The target was an archaeal core-binding (CB) domain-containing protein.

Target sequence: MLDLHRYGAKYESGKRFVLNSSLSQHNKDLILKFDQHMQLIGVGKPRIMKYFDKITRLGIWLNKDFEQATKEDIEKVVISIHQRIDLAKATKIDYNIILKRFYKWLLGHEEEYPRQVKWLKTLG

Starting minibinder: DRFLENYNFLYRILRERGGFSEDEARFMIEEIIQMLYEQGIDFANLSPSELRRVLKEFLYYYFLFDDDDDDDDDDDDYEYLKYFLDFIFFDD

Backbone model:
Amino acid sequence: MLDLHRYGAKYESGKRFVLNSSLSQHNKDLILKFDQHMQLIGVGKPRIMKYFDKITRLGIWLNKDFEQATKEDIEKVVISIHQRIDLAKATKIDYNIILKRFYKWLLGHEEEYPRQVKWLKTLG
Amino acid sequence: DRFLENYNFLYRILRERGGFSEDEARFMIEEIIQMLYEQGIDFANLSPSELRRVLKEFLYYYFLFDDDDDDDDDDDDYEYLKYFLDFIFFDD
């Protein structure tokens, strides 16, 4: 019933959310490069829009260049996300998936998760 | 007005079965309404079964459908999300 591939207008709104955020220009540029990667591997635009929103929030909470975040930095952010009562369990798991995919692209060598996120497990 | 009734129908599913917050549920419903509008479909005219169908299609696409193009390491996370979506629509 839904034609999800026609959802381009919200993708552009999501990109604008990244660009208008309080993130450093460095981190904004990284998110936009990740967007290009996601499109190359066939990720649908509604999912990319979600990645724009979630990665922007992660970057704000980390409050440093994505490449400089340590495992401990990411652990603290993940714990704070999982303790929130205003997020569904599915949303918390989605943050873990997004973190792992983003860092695999950013710091991973081809197909391996780097140390910063390799330890992440969802509750099931 | 069927629009409000249909909105509240999805909202209850998302809040009560999905555990989504008020903001999360509103975002998802508004995205569904916008997608339908771009296809020329009037949200107010959908039946309860059509509402459940579009919600299921949206949640599957939003969480799962583009999963695992080149990555087999996340199977446990995606298996949980598949189970979660089945739970939301269990009594269907």
């Amino acid at each position: 019933m839904l034609d999800l591939h026609r959802y381009g207008a919200k993708y552009e709104s999501g990109k604008r959310f990244v660009l208008n955020s309080s993130l450093s220009q460095h981190n904004k540029d990284l998110i936009l490069k990740f967007d290009q990667h996601m499109q190359l591997i066939g990720v649908g635009k509604p999912r990319i829009m979600k990645y724009f929103d979630k990665i922007t929030r992660l970057g704000i909470w980390l409050n440093k260049d994505f490449e400089q975040a340590t495992k401990e930095d990411i652990e603290k952010v993940v714990i704070s996300i999982h303790q929130r009562i205003d997020l569904a369990k599915a949303t918390k798991i989605d943050y873990n998936i997004i973190l792992k995919r983003f860092y695999k692209w950013l710091l991973g060598h081809e197909e391996e998760y780097p140390r910063q996120v390799k330890w992440l497990k969802t509750l099931g | 007005d069927r629009f409000l009734e249909n909105y509240n129908f999805l909202y209850r599913i998302l809040r009560e079965r999905g555990g989504f917050s008020e903001d999360e549920a509103r975002f998802m419903i508004e995205e569904i309404i916008q997608m339908l509008y771009e296809q020329g479909i009037d949200f107010a005219n959908l039946s309860p079964s059509e509402l459940r169908r579009v919600l299921k299609e949206f949640l599957y696409y939003y969480f799962l459908f583009d999963d695992d193009d080149d990555d087999d390491d996340d199977d446990d996370d995606y298996e949980y999300l598949k189970y979660f979506l089945d739970f939301i629509f269990f009594d269907d």

All structures here were computed rather than measured, so every effect on binding is a prediction.

## Step 1: Tyr80→Leu

Our model suggested that Tyr80→Leu left recognition of the target about the same. In the binder's fourth helix, tyrosine had rested against the target's Lys89 and Ile93. Leucine kept Ile93 and exchanged Lys89 for Thr122, apparently an even trade. The starting design remained the running best.

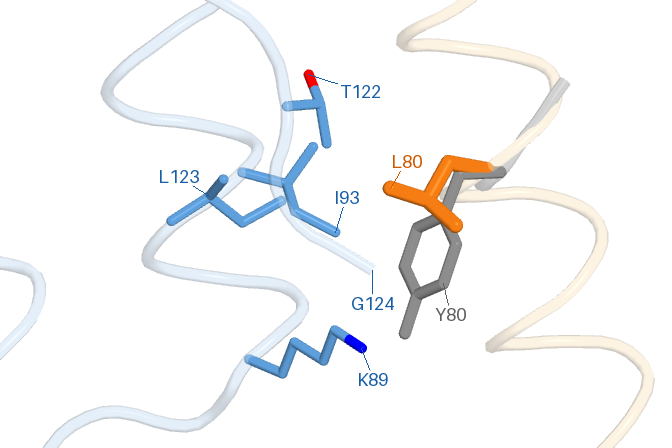
Tyr80→Leu near the target's Lys89, Ile93 and Thr122, with the old side chain gray, the new one orange and target residues blue. Throughout, dashed lines are the polar contacts of just the one model drawn; some don't hold up in repeat predictions, and the text doesn't count them.

## Step 2: Phe27→Leu + Glu50→Ala + Asp77→Arg + Tyr78→Phe

This variant was predicted to bind far less strongly than the running best and was dropped. No reliable complex emerged. Asp77 had formed a salt bridge with the target's Lys100, and Tyr78 a hydrogen bond with its Arg101. Arginine would bring positive charge to that already positive patch, while phenylalanine lacks the hydroxyl. Both are plausible costs, though neither was tested alone.

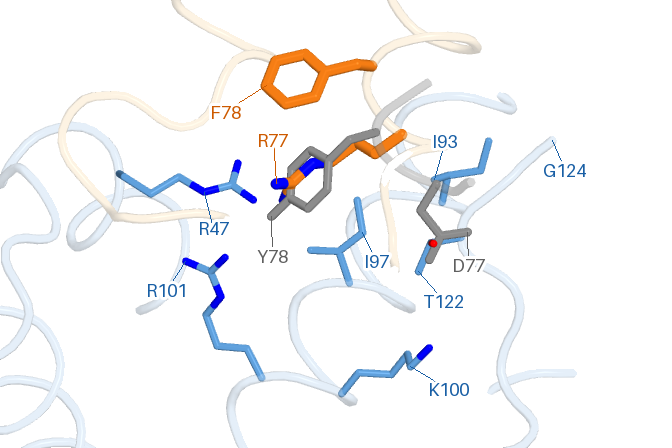
Asp77→Arg and Tyr78→Phe near the target's Ile97, Lys100 and Arg101.

## Step 3: Phe58→Ser + Phe63→Glu

The pair was computed to be highly unfavorable, with no dependable binding arrangement, and was discarded. In the third helix, Phe63 had lain against the target's Ala90 and Asp94, so glutamate would replace a nonpolar ring with a negative charge beside another. Phe58 only grazed the target's Leu2, but may have supported the binder's own fold.

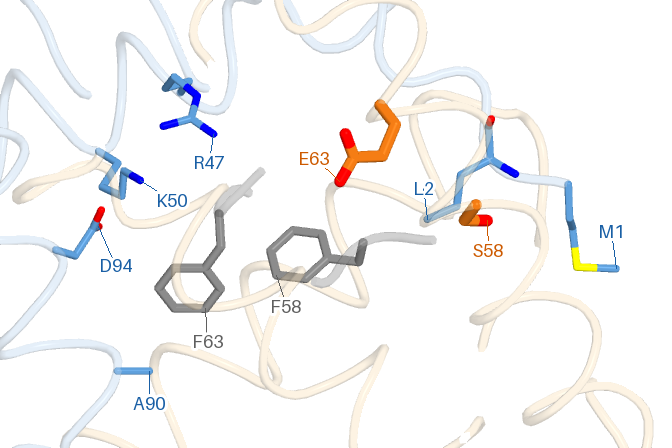
Phe58→Ser and Phe63→Glu, overlaid on the earlier pose, near the target's Leu2, Ala90 and Asp94.

## Step 4: Asp76→Pro

The prediction for Asp76→Pro was stabilizing for binding, making it the new running best. Aspartate had no consistent partner, whereas proline nestled against the target's terminal Gly124. Its rigid ring may also have steadied the start of the fourth helix. Elsewhere, the binder's Asp66 gained a salt bridge to the target's Arg47, and Asp77 let go of the target's Thr122.

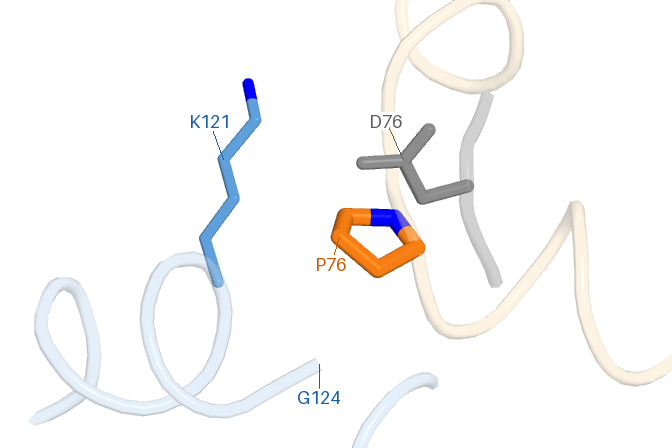
Asp76→Pro near the target's Lys121 and Gly124.

## Step 5: Leu36→Phe

With Leu36→Phe, predicted binding came out far weaker than for the running best, and leucine stayed. In the second helix, it had sat against the target's Leu2. Phenylalanine is also hydrophobic, yet gave no trustworthy complex, suggesting too little room for its broad ring.

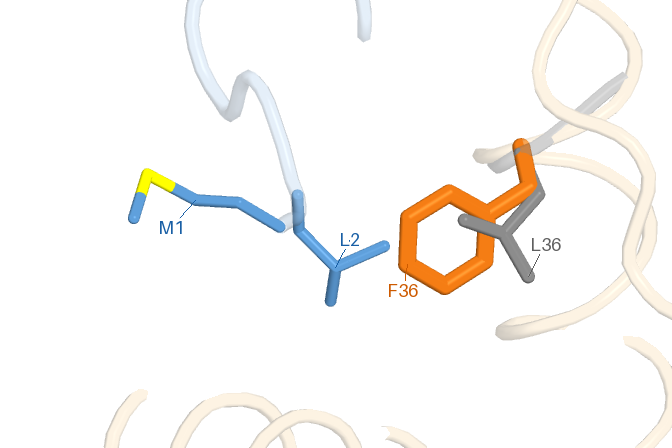
Leu36→Phe, overlaid on the earlier pose, beside the target's Met1 and Leu2.

## Step 6: Pro76→Glu

Our model suggested that Pro76→Glu hindered recognition of the target, so proline was retained. Glutamate lost the contact with the target's Gly124 and only brushed Thr122. New salt bridges from the binder's Asp74 to the target's Lys100 and Arg101 apparently did not compensate, and Asp75 lost its own to Lys100. Both acidic residues at position 76 had now fared worse than proline.

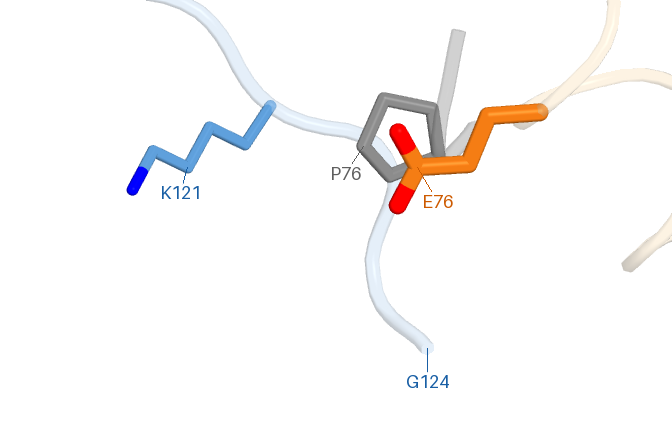
Pro76→Glu near the target's Lys121 and Gly124.

## Step 7: Phe65→Gly + Tyr80→Trp

This variant was predicted to bind more strongly than the running best and replaced it. Tryptophan kept tyrosine's contacts with the target's Lys89 and Ile93 and extended to Ala90, as a larger ring might. Glycine gave up most of Phe65's contact with the target's Arg47 and Arg101, while the backbone of the binder's Tyr62 and Phe63 gained hydrogen bonds to Arg47. Broader packing, a more flexible loop or both could explain the gain.

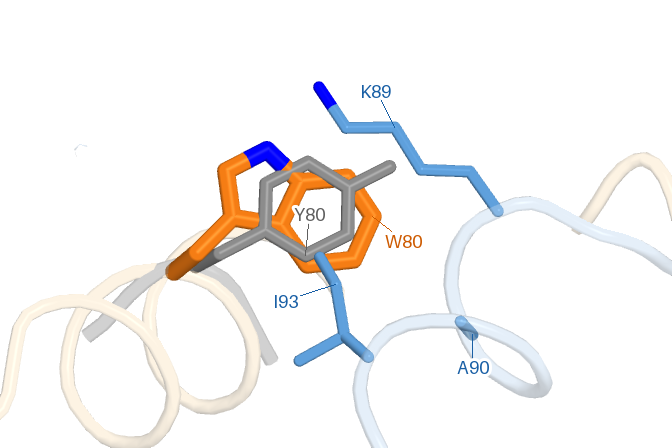
Tyr80→Trp near the target's Lys89, Ala90 and Ile93.

## Step 8: Met28→Phe + Glu30→Asn + Asp71→Glu + Asp77→Asn

These mutations were computed to be favorable, and all were carried forward. Only position 77 consistently touched the target. Asparagine surrendered the salt bridge to the target's Lys100 but kept Ile93 and Ile97, reached Lys121, and hydrogen-bonded to Asn96 and the Leu120 backbone. Unlike aspartate, its amide can donate hydrogen bonds. That makes it a likely contributor, although the other mutations could have acted through the fold.

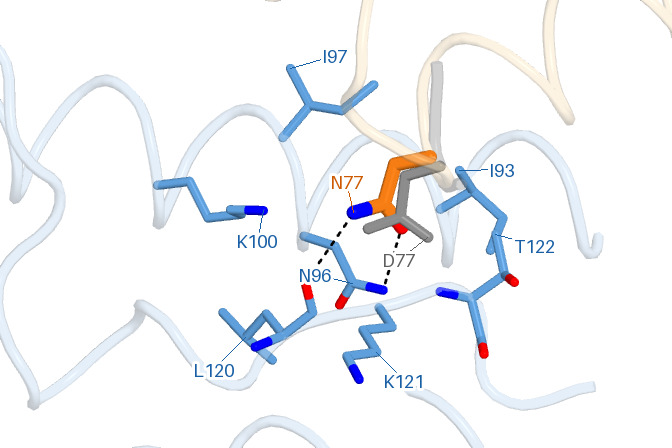
Asp77→Asn among the target's Ile93, Asn96, Lys100 and Leu120.

## Step 9: Glu57→His + Leu64→Val + Tyr78→Leu + Phe84→Glu

The predicted verdict was roughly neutral for binding, and the running best stood. Histidine traded Glu57's hold on the target's Met1 and Leu2 for contact with Leu4. Glu84 moved from the target's Ala90 to Lys89 and Ile93, while Leu78 still met its Ile97. The binder's acidic loop gained contacts, but its Ser21 and Glu24 lost backbone hydrogen bonds to the target, so gains and losses may have canceled.

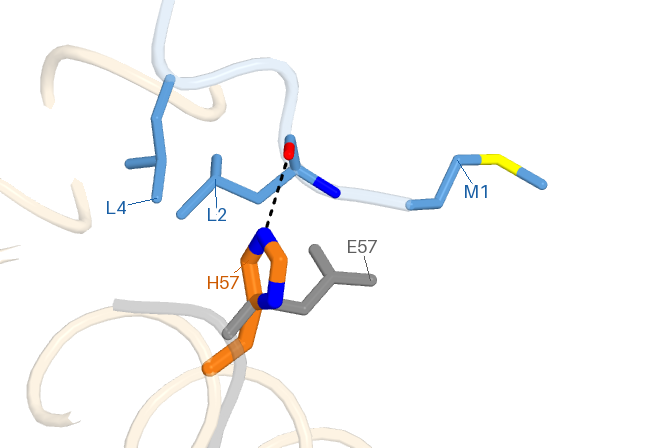
Glu57→His near the target's Met1, Leu2 and Leu4.

## Step 10: Glu57→Gln + Glu71→Asp + Leu81→Ala + Phe84→Leu

With this set, modeled binding came out much weaker, with no convincing complex, and nothing was kept. Leu81 had covered the target's Ala90 and Ile93, and Phe84 also met Ala90. Shrinking both probably left that nonpolar patch poorly covered. Since position 84 had just accepted glutamate in another combination, Leu81→Ala was the stronger suspect, though unproven.

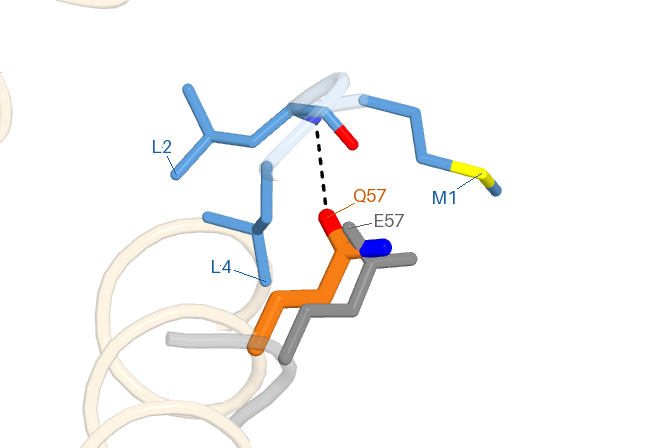
Glu57→Gln beside the target's Met1, Leu2 and Leu4.

## Step 11: Glu24→Pro + Leu64→Met + Asp69→Glu + Pro76→Met

Our model suggested that these mutations severely hindered recognition, and they were rejected. It could not place the binder reliably. Glu24 had hydrogen-bonded to the target's Thr91 and Ala88 backbone, which proline's side chain cannot do. The variant also removed the helpful Pro76 and altered Asp69, a salt-bridge partner of the target's Arg47, so the cause remained uncertain.

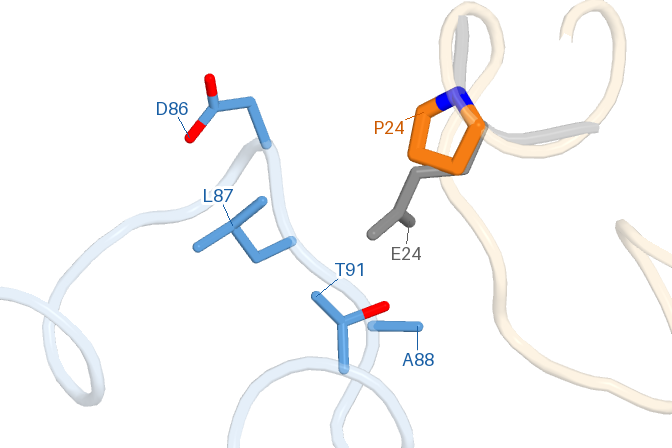
Glu24→Pro, overlaid on the earlier pose, near the target's Leu87, Ala88 and Thr91.

## Step 12: Leu36→Phe

On the updated design, the Leu36→Phe variant was predicted to bind far less strongly than the running best and was set aside. Leucine's contact with the target's Leu2 again gave way to an uncertain complex. Improvements elsewhere had apparently not made room for the ring.

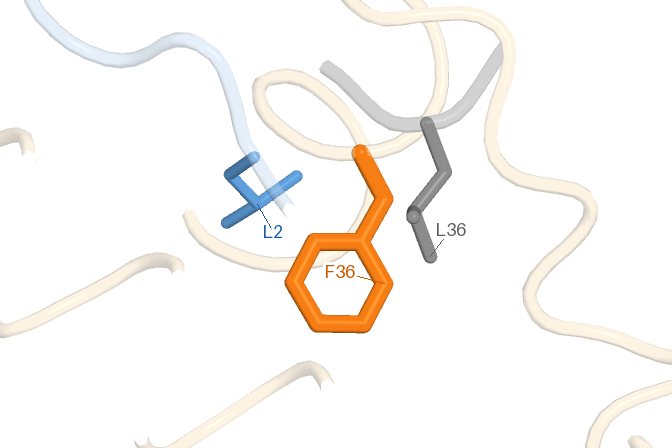
Leu36→Phe, overlaid on the earlier pose, next to the target's Leu2.

## Step 13: Glu24→Arg + Met35→Val + Asp72→Thr + Asn77→Asp

This combination was computed to be strongly unfavorable, gave no credible complex and was abandoned. Every mutated residue had touched the target: Glu24 at Ala88 and Thr91, Met35 at Leu2, Leu4 and Tyr7, Asp72 at Tyr113, and Asn77 around Asn96. Earlier designs had accommodated Asp77, so that reversal alone seemed an unlikely explanation.

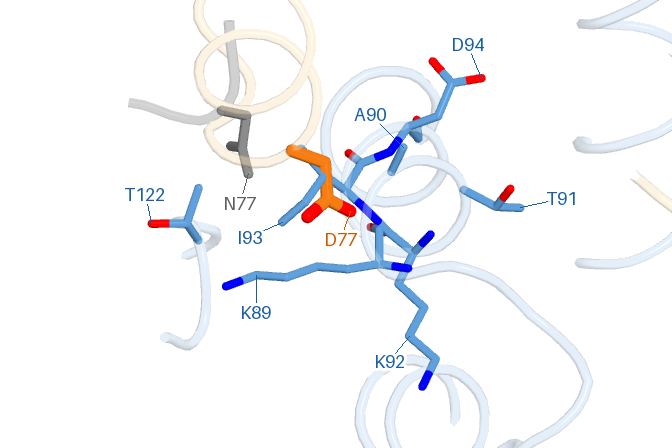
Asn77→Asp, overlaid on the earlier pose, near the target's Ile93 and Thr122.

## Step 14: Ser21→Ala + Gln39→Glu + Asp66→Glu + Glu71→Ala

The prediction here was about neutral for binding, leaving the running best unchanged. Alanine lost Ser21's hydrogen bond to the target's Asp86 backbone. Glu39 replaced glutamine's bond to the target's Asp3 backbone with a close approach of like charges. Meanwhile, Glu66 added packing to an existing hydrogen bond with the target's His5, perhaps offsetting those costs.

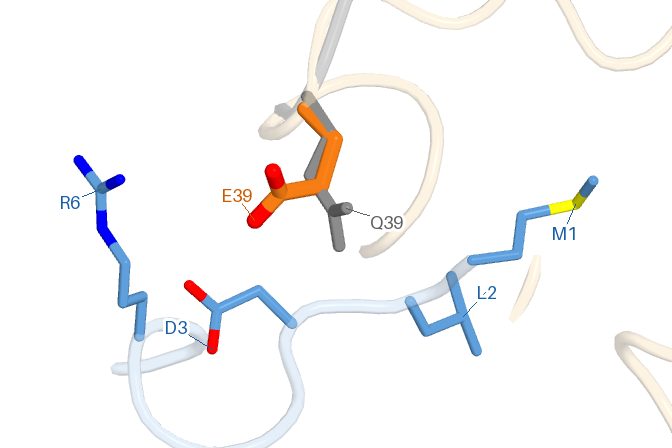
Gln39→Glu near the target's Leu2, Asp3 and Arg6.

## Step 15: Met35→Leu + Leu36→Phe

With this pair, predicted binding came out far weaker, and neither mutation was adopted. Both original residues had met the target's Leu2, with Met35 also reaching Leu4 and Tyr7. No reliable complex formed, as with Leu36→Phe alone. Met35→Leu therefore offered no rescue, but its own effect stayed unknown.

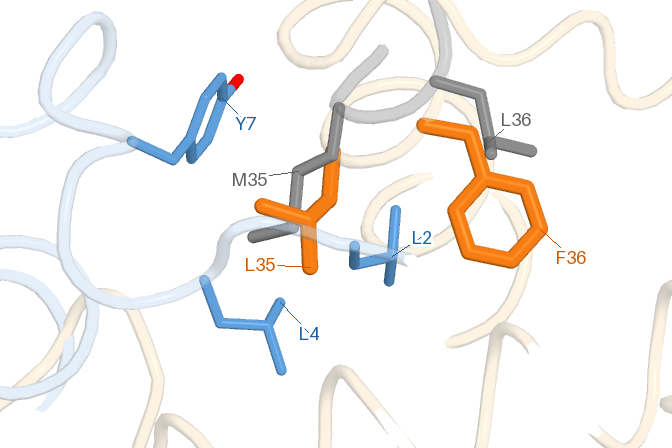
Met35→Leu and Leu36→Phe, overlaid on the earlier pose, near the target's Leu2, Leu4 and Tyr7.

## Step 16: Phe20→Met + Leu64→Asn

Our model suggested that these mutations greatly hindered recognition, and the running best stayed. The binder's placement became uncertain. From a loop, Phe20 had covered the target's Ala88 and Ala90, small residues that may suit a flat ring better than flexible methionine. Leu64 scarcely met the target's Arg47, but making it polar could have disturbed the binder's fold.

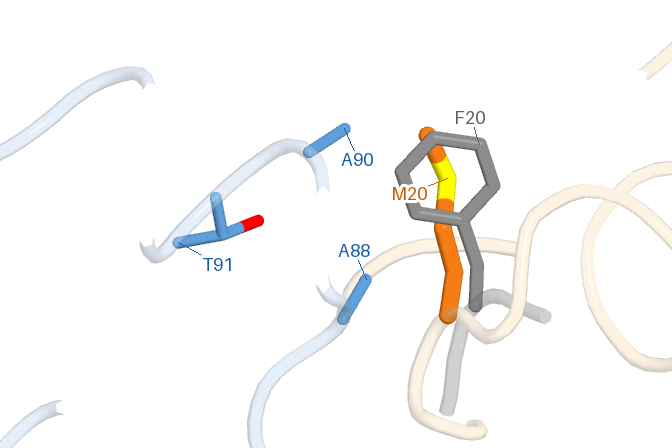
Phe20→Met near the target's Ala88, Ala90 and Thr91.

## Step 17: Glu24→Arg

The Glu24→Arg variant was predicted to bind much less strongly than the running best, so glutamate remained. This mutation alone erased any dependable complex and could account for step 13. Glutamate had leaned on the target's Leu87 and Ala88 while hydrogen-bonding to the Ala88 backbone and Thr91. The site seemed to need an acceptor, which neither arginine's nor proline's side chain supplies.

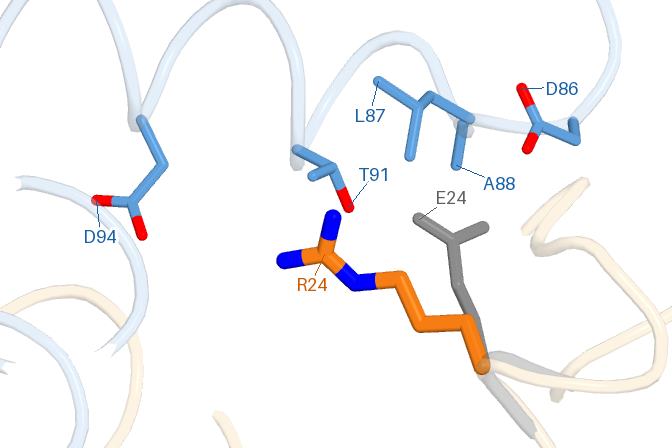
Glu24→Arg, overlaid on the earlier pose, near the target's Leu87, Ala88 and Thr91.

## Step 18: Glu57→Gln

Glu57→Gln had essentially no computed effect and was not carried forward. Glutamine kept the hydrogen bond to the target's Leu2 backbone, added one to the Met1 backbone and shifted its packing from Met1 to Leu2. Charge appeared dispensable here, pointing to the other mutations as the cause of step 10's loss.

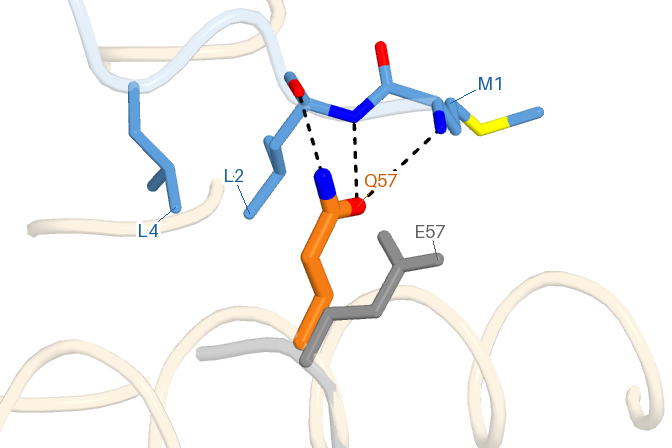
Glu57→Gln alongside the target's Met1, Leu2 and Leu4.

## Step 19: Gln34→Asp + Phe58→Tyr + Asp73→Glu + Tyr78→Val

The predicted verdict was stabilizing for binding, and this variant became the running best. Gln34 had hydrogen-bonded to the target's Tyr7; aspartate instead formed a salt bridge with its Lys10, which the binder's Glu31 also engaged. Val78 preserved contact with the target's Ile97, Tyr58 only skimmed its Leu4, and Glu73 found no steady partner. The new charge pair was a plausible source of the gain, but was not isolated.

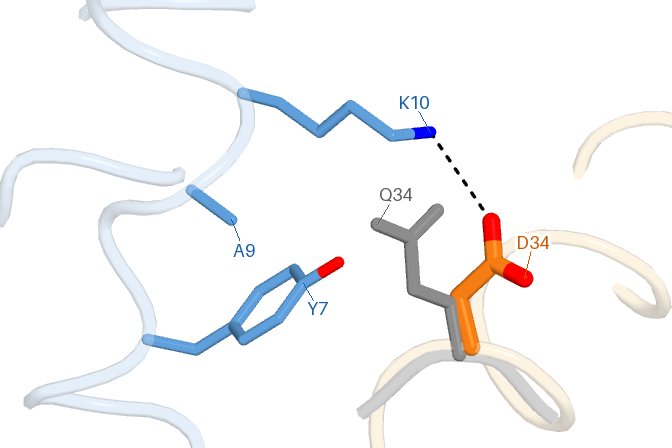
Gln34→Asp near the target's Tyr7 and Lys10.

## What this target wants

The best design combined steps 4, 7, 8 and 19. It was predicted to bind far better than the start, with a confidently modeled interface.

Final sequence: DRFLENYNFLYRILRERGGFSEDEARFFINEIIDMLYEQGIDFANLSPSELRRVLKEYLYYYFLGDDDDDEDEDDPNVEWLKYFLDFIFFDD

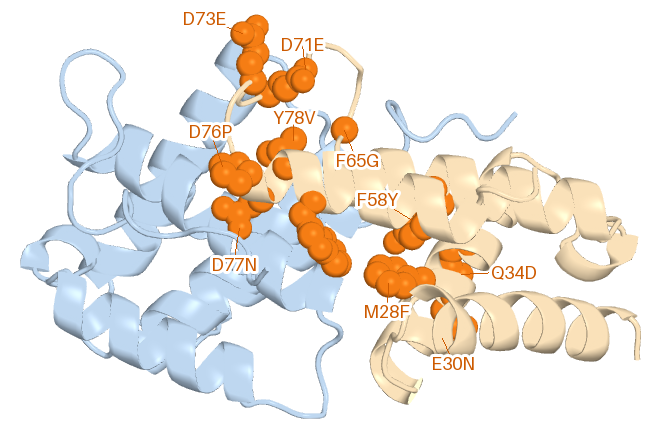
The final complex, with the target pale blue, the binder pale orange and side chains changed from the start shown as orange spheres.

The predictions favor substantial nonpolar side chains over the target's Ala88, Ala90, Ile93 and Ile97, supplied by the binder's Phe20, Phe63, Trp80, Leu81 and Phe84, with the smaller Val78 alongside. At the target's Leu2, they favor the binder's Met35 and an aliphatic Leu36. Its Tyr61 and Tyr62 cover the target's Pro46, Arg47 and Lys50.

Among polar contacts, they favor the binder's Glu24 as an acceptor beside the target's Ala88 and Thr91, and Asn77 as an amide near its Asn96 and Leu120. Binder acids at 31 and 34 face the target's Lys10, while those at 69 and 75 meet its Arg47 and Lys100. Position 76 prefers proline to an acid, and position 57 accepts glutamate or glutamine.

The clearest things to avoid are phenylalanine at binder position 36 and arginine at 24, each enough alone for a large predicted loss. Replacing Phe20 or Phe63, shrinking Leu81 and putting a positive charge at 77 also look risky, though these were tried only in combinations.